Antibody variants against an HMA domain-containing protein

The target is an HMA domain-containing protein: MSWYSQQARGCLQRQLQNLQYGYTSENRQVTMTLIISDMKTDEDCQKIGNTLRNLPGVVSVNIIPGYRRVTVTYNLPQMNLETIGYHITRLGYHYIQKA

The starting antibody Fv, with heavy (HC) and light (LC) chains each numbered sequentially: VH: QVQLVESGGGVVRPGRSLRLSCAASGFTFSRYGMNWVRQAPGKGLEWVAYIDDSGSQKYYRDSVKGRFTISRDDSKNTLYLQMNSLRTEDTAVYYCAREETEFGEGGVPDDPFLVWGLGTTVTVSS VL: DIVMTQSPLSLSVTPGEPASISCRSSQSVQTDTGSNYLDWYLQKPGHSPQLLIYLASNRASGVPDRFSGSGSGTEYTLKISRVEAEDVGVYYCMQNLFLPLTFGQGTKLEIK

A model of the two together, with the target as the first chain:
Amino acid sequence: MSWYSQQARGCLQRQLQNLQYGYTSENRQVTMTLIISDMKTDEDCQKIGNTLRNLPGVVSVNIIPGYRRVTVTYNLPQMNLETIGYHITRLGYHYIQKA
Amino acid sequence: QVQLVESGGGVVRPGRSLRLSCAASGFTFSRYGMNWVRQAPGKGLEWVAYIDDSGSQKYYRDSVKGRFTISRDDSKNTLYLQMNSLRTEDTAVYYCAREETEFGEGGVPDDPFLVWGLGTTVTVSS
Amino acid sequence: DIVMTQSPLSLSVTPGEPASISCRSSQSVQTDTGSNYLDWYLQKPGHSPQLLIYLASNRASGVPDRFSGSGSGTEYTLKISRVEAEDVGVYYCMQNLFLPLTFGQGTKLEIK
């Protein structure tokens, strides 16, 4: 099973979970992918990954080295995407949100 | 010798626009994220907006989203706040502030780490 | 938005006496590694704010050692061991873990 296949399944599984339980809870998990073009080394990946995993409300962080993408799963309303992006920026990295 | 000086405040009617400037000196401006913070008369401090060092990441408090635009010109060492569709509740002293990046291990901050400008007053009244 | 609640809102202190200001957040501003994203500022009358304490307990450069900060999670305290006349002004706590960045209401310190 390829690592690309694993990534696609994460997004699909989140959609199916939402449909299964209904979209009625104020507290929900969201999965988002950020493109970080200046995340180039293993050290960059560890620094970003370690920082994000320690933030309250972050459930998981998936980083594929060399792909320049970070996939983050987090709990609303405890954490939000703006705050996650803020911490990436404070580490000195630049991101865009994948649409 | 680190210094931030705001300008561009004034008295305007609701619905009008103003552009605030913050002139930076005494540090490498392009290496820092910058904030705007405001203080309404007799009230506390309120964060308004942030821009990162590259200028590509911008964040706003909800009450100003879509009306205010933070920007920077690193060749002029200047931070800007374009304020459109001004409301009476935007009346405040506006401060620029350098982001508080960690006073890092081995990178003990040079004297001074001053983060606040002197403020510029914006009054929005009919 | 994270609500920061300061107590007391006003404090009148005899010179040389201690003062203590508390700050509570509506959710933890501490990371899982223990870093406390809580700063303290002083705004003297007629001046812009100045940083006193960052990451809950670290004094900024030039801040006298009579100022100290402590706390974790949702509860934080600023202490002044001996209040001096130059300490008058409004004290603000701020959290910078979550956007939007949010301040407490302020605590006005006056000399009796």

Every structure and binding effect here is computed rather than measured.

Would HC E99D outcompete the starting design? Prediction: yes, by a wide margin. In CDR-H3, HC Glu99 only grazes target Arg90, whereas Asp99 forms a salt bridge with it, and HC Thr101 settles against it too. The shorter side chain probably places the charge better. This design becomes the parent, which further swaps build on until one beats it.

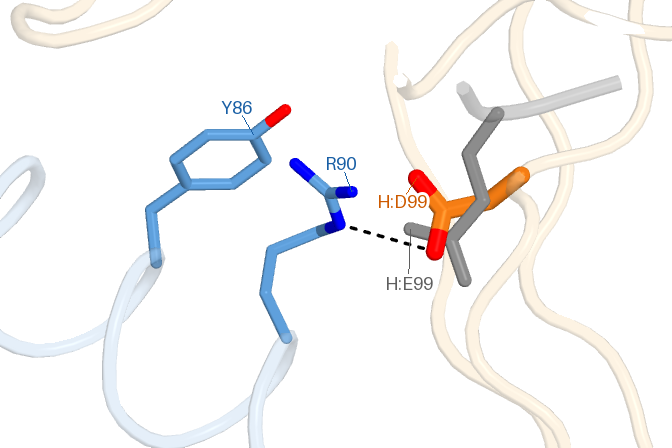
HC E99D near target Tyr86 and Arg90, with the old side chain gray, the new one orange and target residues blue. In every panel, a dashed line is a polar contact in that particular model; some don't hold up in repeat predictions, and the text doesn't count them.

Do HC F103E and HC D110L, both in CDR-H3, damage binding? Prediction: they don't; binding holds steady, and the parent stays. HC Phe103's contacts with target Thr89, Gly92 and His94 disappear, while HC Leu110 brushes target Arg90 where the aspartate had no steady partner. New contacts from HC Tyr50 and Asp52 to target Thr89 may compensate.

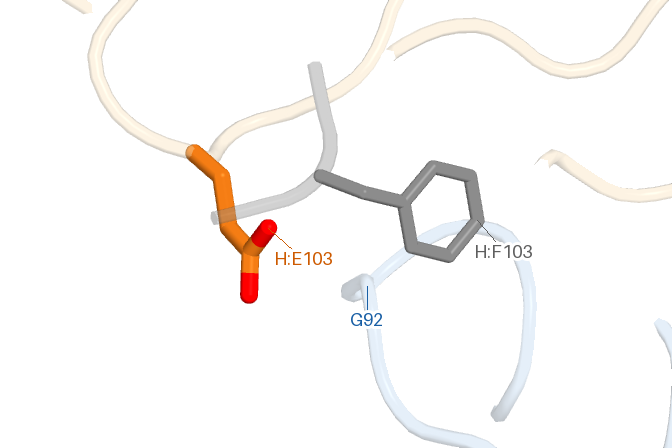
HC F103E near target Gly92, with the parent overlaid on the new pose.

Is the antibody a worse binder after LC L99E? Prediction: yes, far worse. In CDR-L3, LC Leu99 nestles against target Glu82, Thr83 and Tyr86. The variant cannot be placed reliably, but a negative charge beside target Glu82 is a plausible problem.

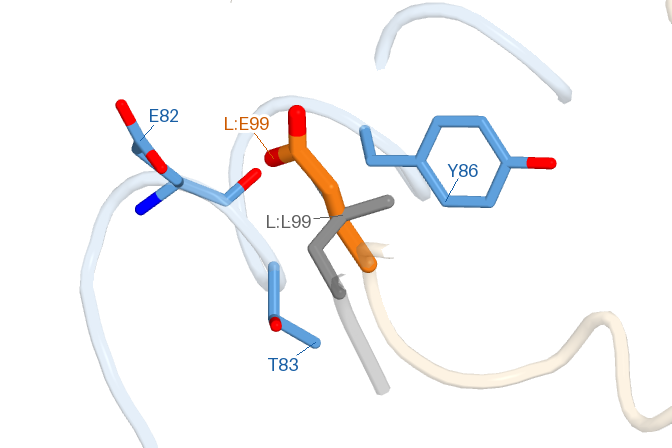
LC L99E on the parent's pose, near target Glu82, Thr83 and Tyr86.

Should we worry about LC L99S? Prediction: yes, binding is expected to fall sharply. Again the bound arrangement is uncertain. Serine is small and uncharged, which suggests that losing leucine's hydrophobic bulk is costly even without repulsion.

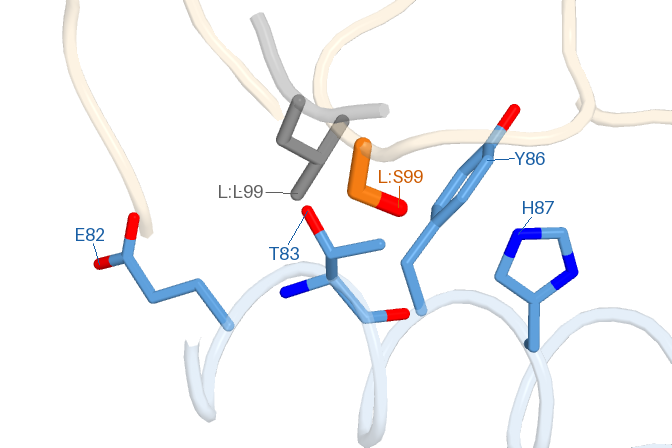
LC L99S on the parent's pose, near target Glu82, Thr83, Tyr86 and His87.

Would HC F103L with LC T33N outcompete the parent? Prediction: yes, plausibly it would. HC Leu103 rests against target Leu91 instead of Thr89, Gly92 and His94, while LC Asn33 in CDR-L1 keeps the contact with target Asn54. The leucine pairing may be a good hydrophobic fit, but neither swap is tested alone. Both carry forward.

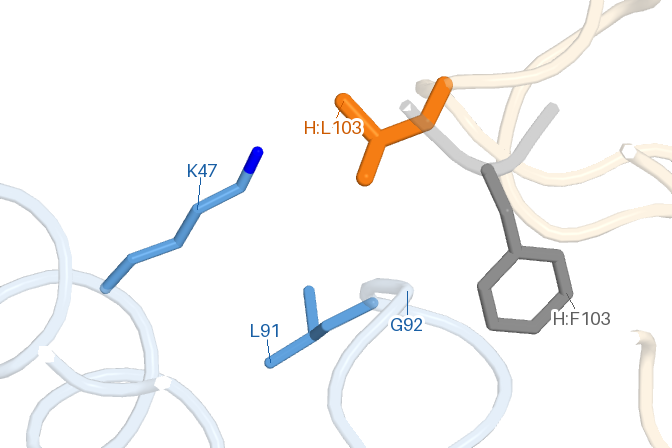
HC F103L near target Lys47, Leu91 and Gly92, with the parent overlaid on the new pose.

Do HC S54E and LC F98M harm binding? Prediction: they do; binding suffers. HC Glu54 in CDR-H2 meets target His94 more fully than serine does. LC Met98 in CDR-L3 keeps target Met79 but trades Pro56 for Thr83. Losing an aromatic ring against proline could be the cost, though either swap may be responsible.

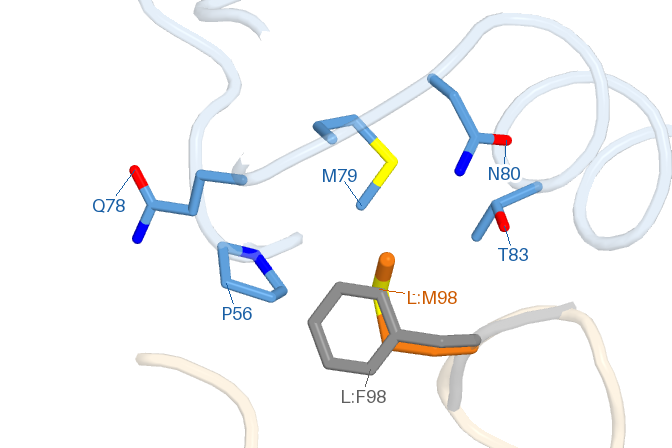
LC F98M near target Pro56, Met79 and Thr83.

Does HC D99W make a weaker binder than the parent? Prediction: yes, much weaker. Tryptophan cannot form the salt bridge to target Arg90, and its bulk may crowd the site. The modelled complex is too uncertain to show which matters more.

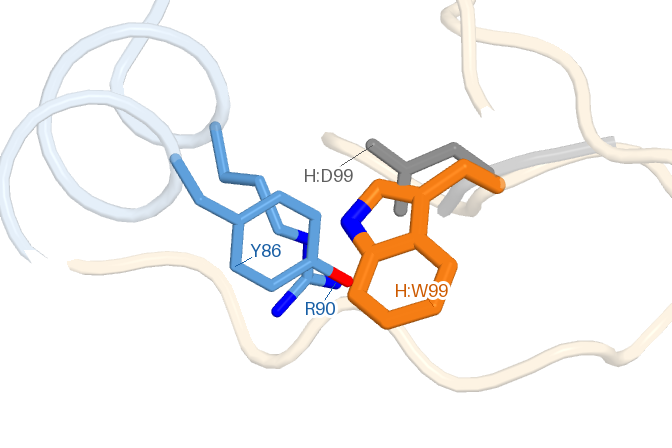
HC D99W on the parent's pose, near target Tyr86 and Arg90.

Is LC L99Q cause for concern? Prediction: yes, binding should worsen greatly. Glutamine keeps leucine's partners and adds a backbone hydrogen bond to target Asn80, but the framework's HC Lys65 loses its salt bridge to target Glu82. A polar side chain seems a poor substitute here even when it reaches the same residues.

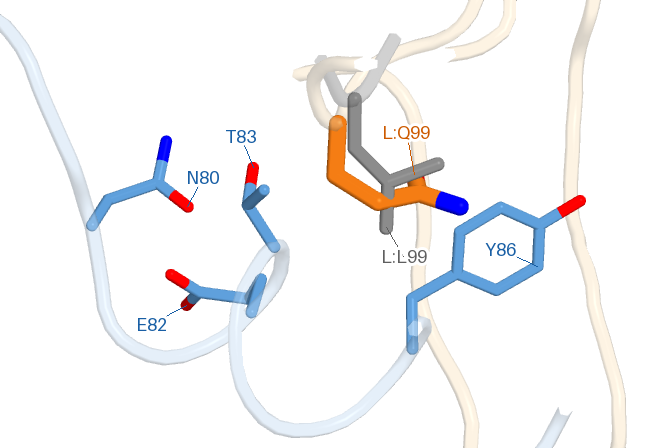
LC L99Q near target Asn80, Glu82, Thr83 and Tyr86.

Would HC P112Y beat the parent to the target? Prediction: no, plausibly it would lose. HC Pro112 in CDR-H3 lightly contacts target Tyr86 and Arg90, while tyrosine finds no lasting partner, although HC Thr101 gains a hydrogen bond to that arginine. The contacts explain little; proline's rigidity may help shape the loop.

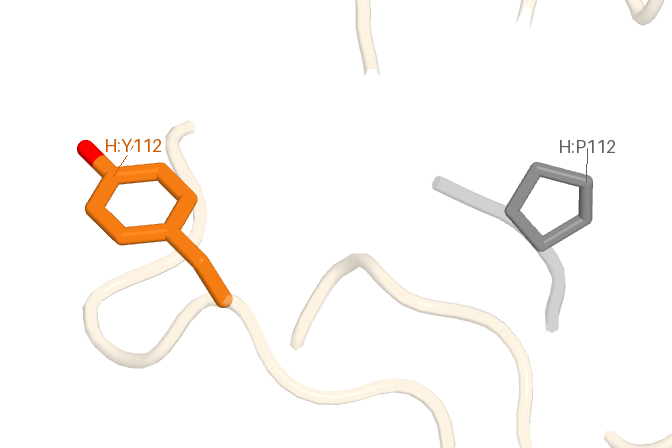
HC P112Y, with the parent overlaid on the new pose and no target residue close enough to draw.

Does HC E102A damage binding? Prediction: it doesn't; binding is stable. HC Glu102 in CDR-H3 only skims target Lys47 and Arg90, and alanine makes a backbone-to-backbone hydrogen bond with the latter. The acidic side chain appears dispensable. The parent stays.

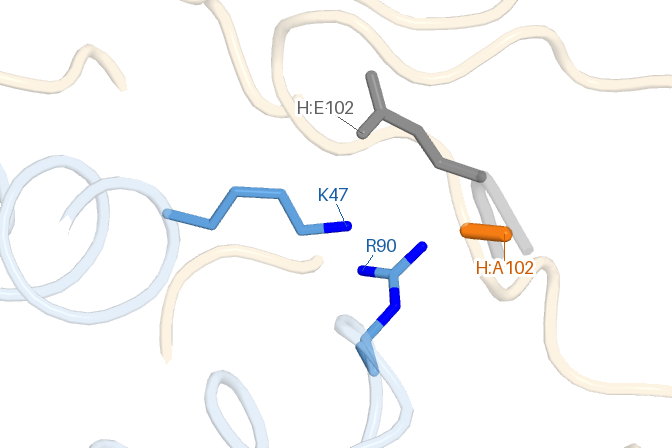
HC E102A near target Lys47 and Arg90.

Is binding poorer after LC T31F and LC D32S in CDR-L1? Prediction: yes, far poorer. LC Phe31 reaches beyond target Asn54 to Thr51, Leu55 and His87. LC Ser32 keeps the backbone hydrogen bond to target Asn54 and replaces aspartate's packing with another hydrogen bond. These broader contacts do not explain the loss.

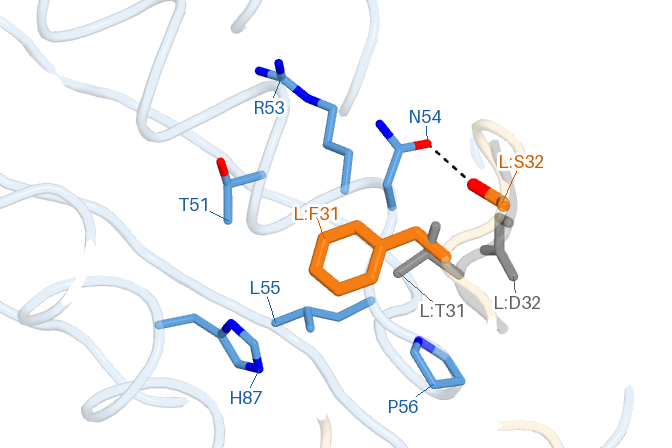
LC T31F and LC D32S near target Thr51, Asn54, Leu55 and His87.

Should HC E100D with LC L101Q worry us? Prediction: yes, a large drop in binding is expected. In CDR-H3, HC Asp100 loses glutamate's backbone hydrogen bond to target Arg90. In CDR-L3, LC Gln101 hydrogen-bonds to target Tyr86, where leucine lies against it. New polar bonds may not repay the lost packing, but the swaps' effects cannot be separated.

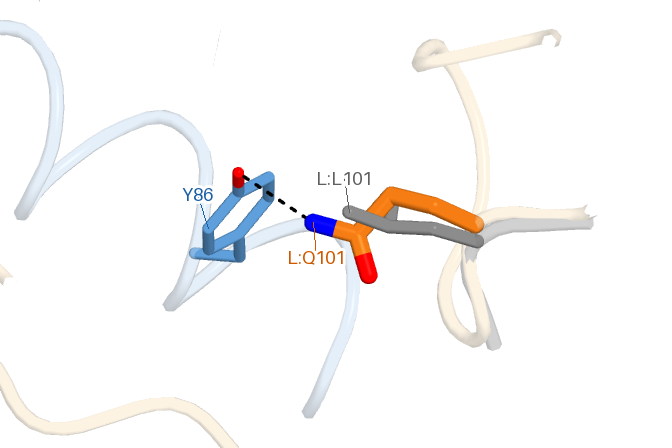
LC L101Q beside target Tyr86.

Would LC Y37A outcompete the parent? Prediction: no, it would probably lose heavily. LC Tyr37 in CDR-L1 leans against target His87, and alanine is presumably too small to replace the ring. The variant has no dependable bound structure to check this against.

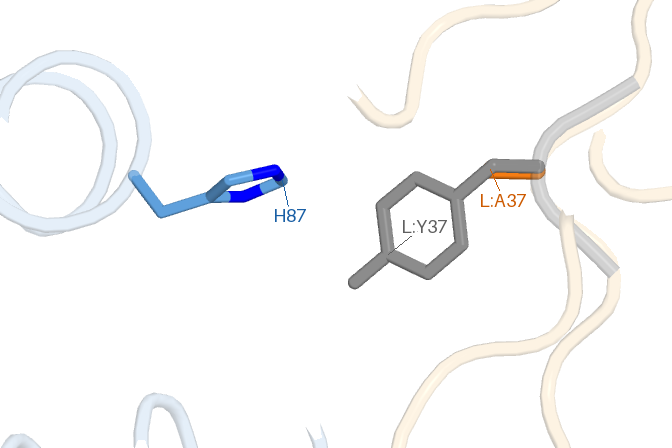
LC Y37A on the parent's pose, beside target His87.

Do HC S54P and LC L99H hurt binding? Prediction: they do, severely. HC Pro54 firms up a faint contact with target His94. LC His99 keeps the backbone hydrogen bond to target Thr83 but no longer packs against it. The earlier single swaps make the loss of LC Leu99 the likelier cause.

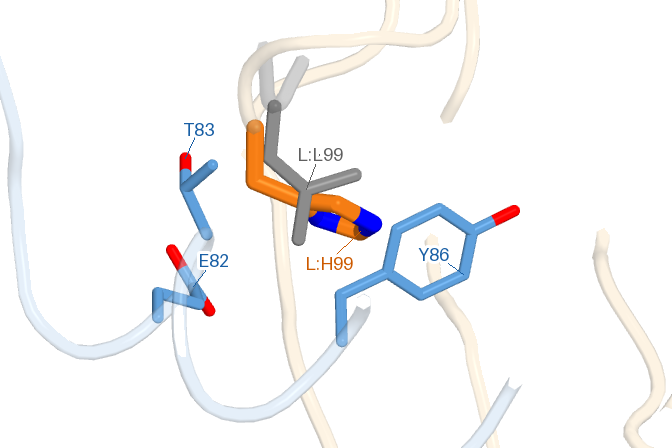
LC L99H near target Glu82, Thr83 and Tyr86.

Is the antibody a worse binder after HC Y59R and LC N96H? Prediction: no, it binds better. In CDR-H2, HC Arg59 gives up tyrosine's contacts with target Tyr86, keeps a hydrogen bond to target Tyr95 and gains one to the backbone of target Glu82, whose negative charge may suit it. In CDR-L3, LC His96 exchanges glancing contacts with target Tyr86 and His87 for a hydrogen bond to target Arg90. Either swap could supply the gain, and both enter the new parent.

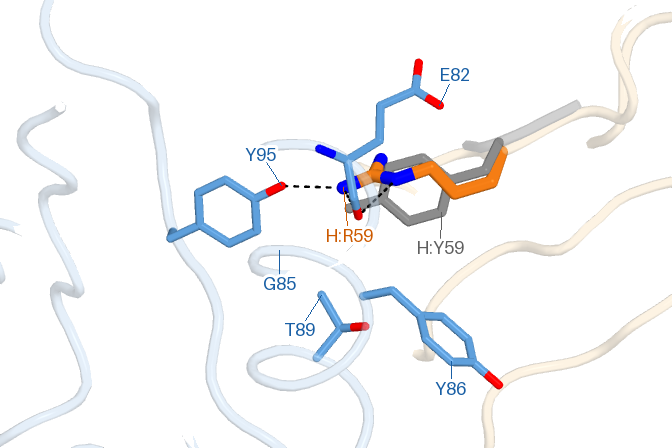
HC Y59R near target Glu82, Tyr86 and Tyr95.

Would LC L97Q with LC L101I outperform this parent? Prediction: no, it would fall far behind. In CDR-L3, LC Leu97 sits against target Pro56 and makes a backbone hydrogen bond to target His87, while LC Leu101 meets target Tyr86. Added polarity or altered branching could spoil this fit, but the variant's placement is unresolved.

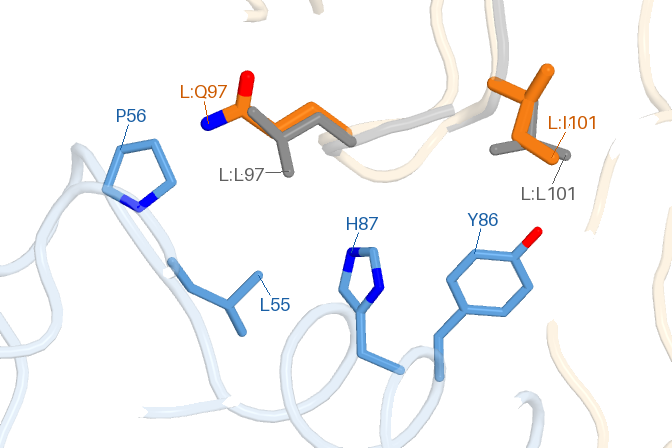
LC L97Q and LC L101I on the parent's pose, near target Pro56, Tyr86 and His87.

Do HC Q57Y and LC L99Y damage binding? Prediction: they do; it suffers greatly. HC Gln57 in CDR-H2 contacts target Thr89 and hydrogen-bonds to target Tyr95, and LC Leu99 has tolerated no replacement so far. Either bulky ring might disrupt the interface, and no trustworthy complex emerges to say which.

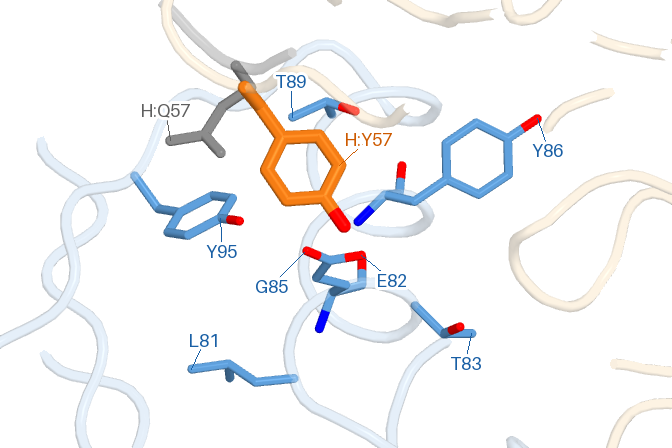
HC Q57Y on the parent's pose, near target Glu82, Tyr86, Thr89 and Tyr95.

Should we be wary of HC D110W with HC P112Y? Prediction: yes, binding is expected to worsen. In this parent, HC Asp110 forms a salt bridge with target Arg90, unlike when it was first swapped. Tryptophan makes no steady contact, though HC Tyr112 now lies against that arginine. The lost bridge may matter, but HC P112Y also fared worse alone.

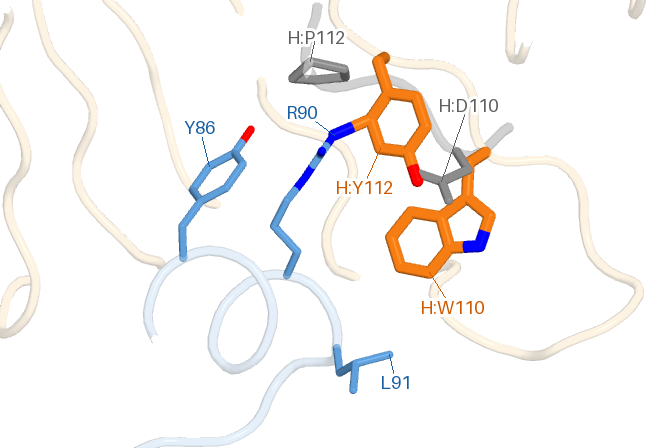
HC D110W and HC P112Y near target Tyr86, Arg90 and Leu91.

The best design carries HC Y59R, E99D and F103L with LC T33N and N96H, and is predicted to bind far better than the start: VH: QVQLVESGGGVVRPGRSLRLSCAASGFTFSRYGMNWVRQAPGKGLEWVAYIDDSGSQKRYRDSVKGRFTISRDDSKNTLYLQMNSLRTEDTAVYYCARDETELGEGGVPDDPFLVWGLGTTVTVSS VL: DIVMTQSPLSLSVTPGEPASISCRSSQSVQTDNGSNYLDWYLQKPGHSPQLLIYLASNRASGVPDRFSGSGSGTEYTLKISRVEAEDVGVYYCMQHLFLPLTFGQGTKLEIK

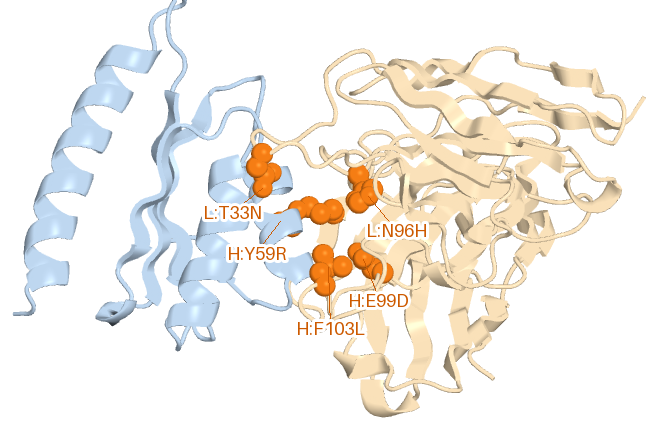
The final complex, with the target pale blue, the binder pale orange and side chains that differ from the start as orange spheres.

For this target, the predictions favor a short acid at HC 99 facing target Arg90, accompanied by HC Asp110 and LC His96. They favor hydrophobic packing from the light chain, most clearly LC Leu99 against target Glu82, Thr83 and Tyr86, and LC Tyr37 against target His87. Paired swaps also suggest keeping LC Leu97, Phe98 and Leu101. Polar side chains complete the modelled interface, with HC Gln57 and Arg59 reaching target Tyr95, HC Arg59 and Lys65 at target Glu82, and LC Thr31, Asp32 and Asn33 around target Asn54.

The predictions argue against polar or charged replacements for LC Leu99, trimming LC Tyr37 to alanine, and large aromatics at HC 99 or 112. HC 102 and 103 look more forgiving. Extra contacts alone are no sign of better predicted binding.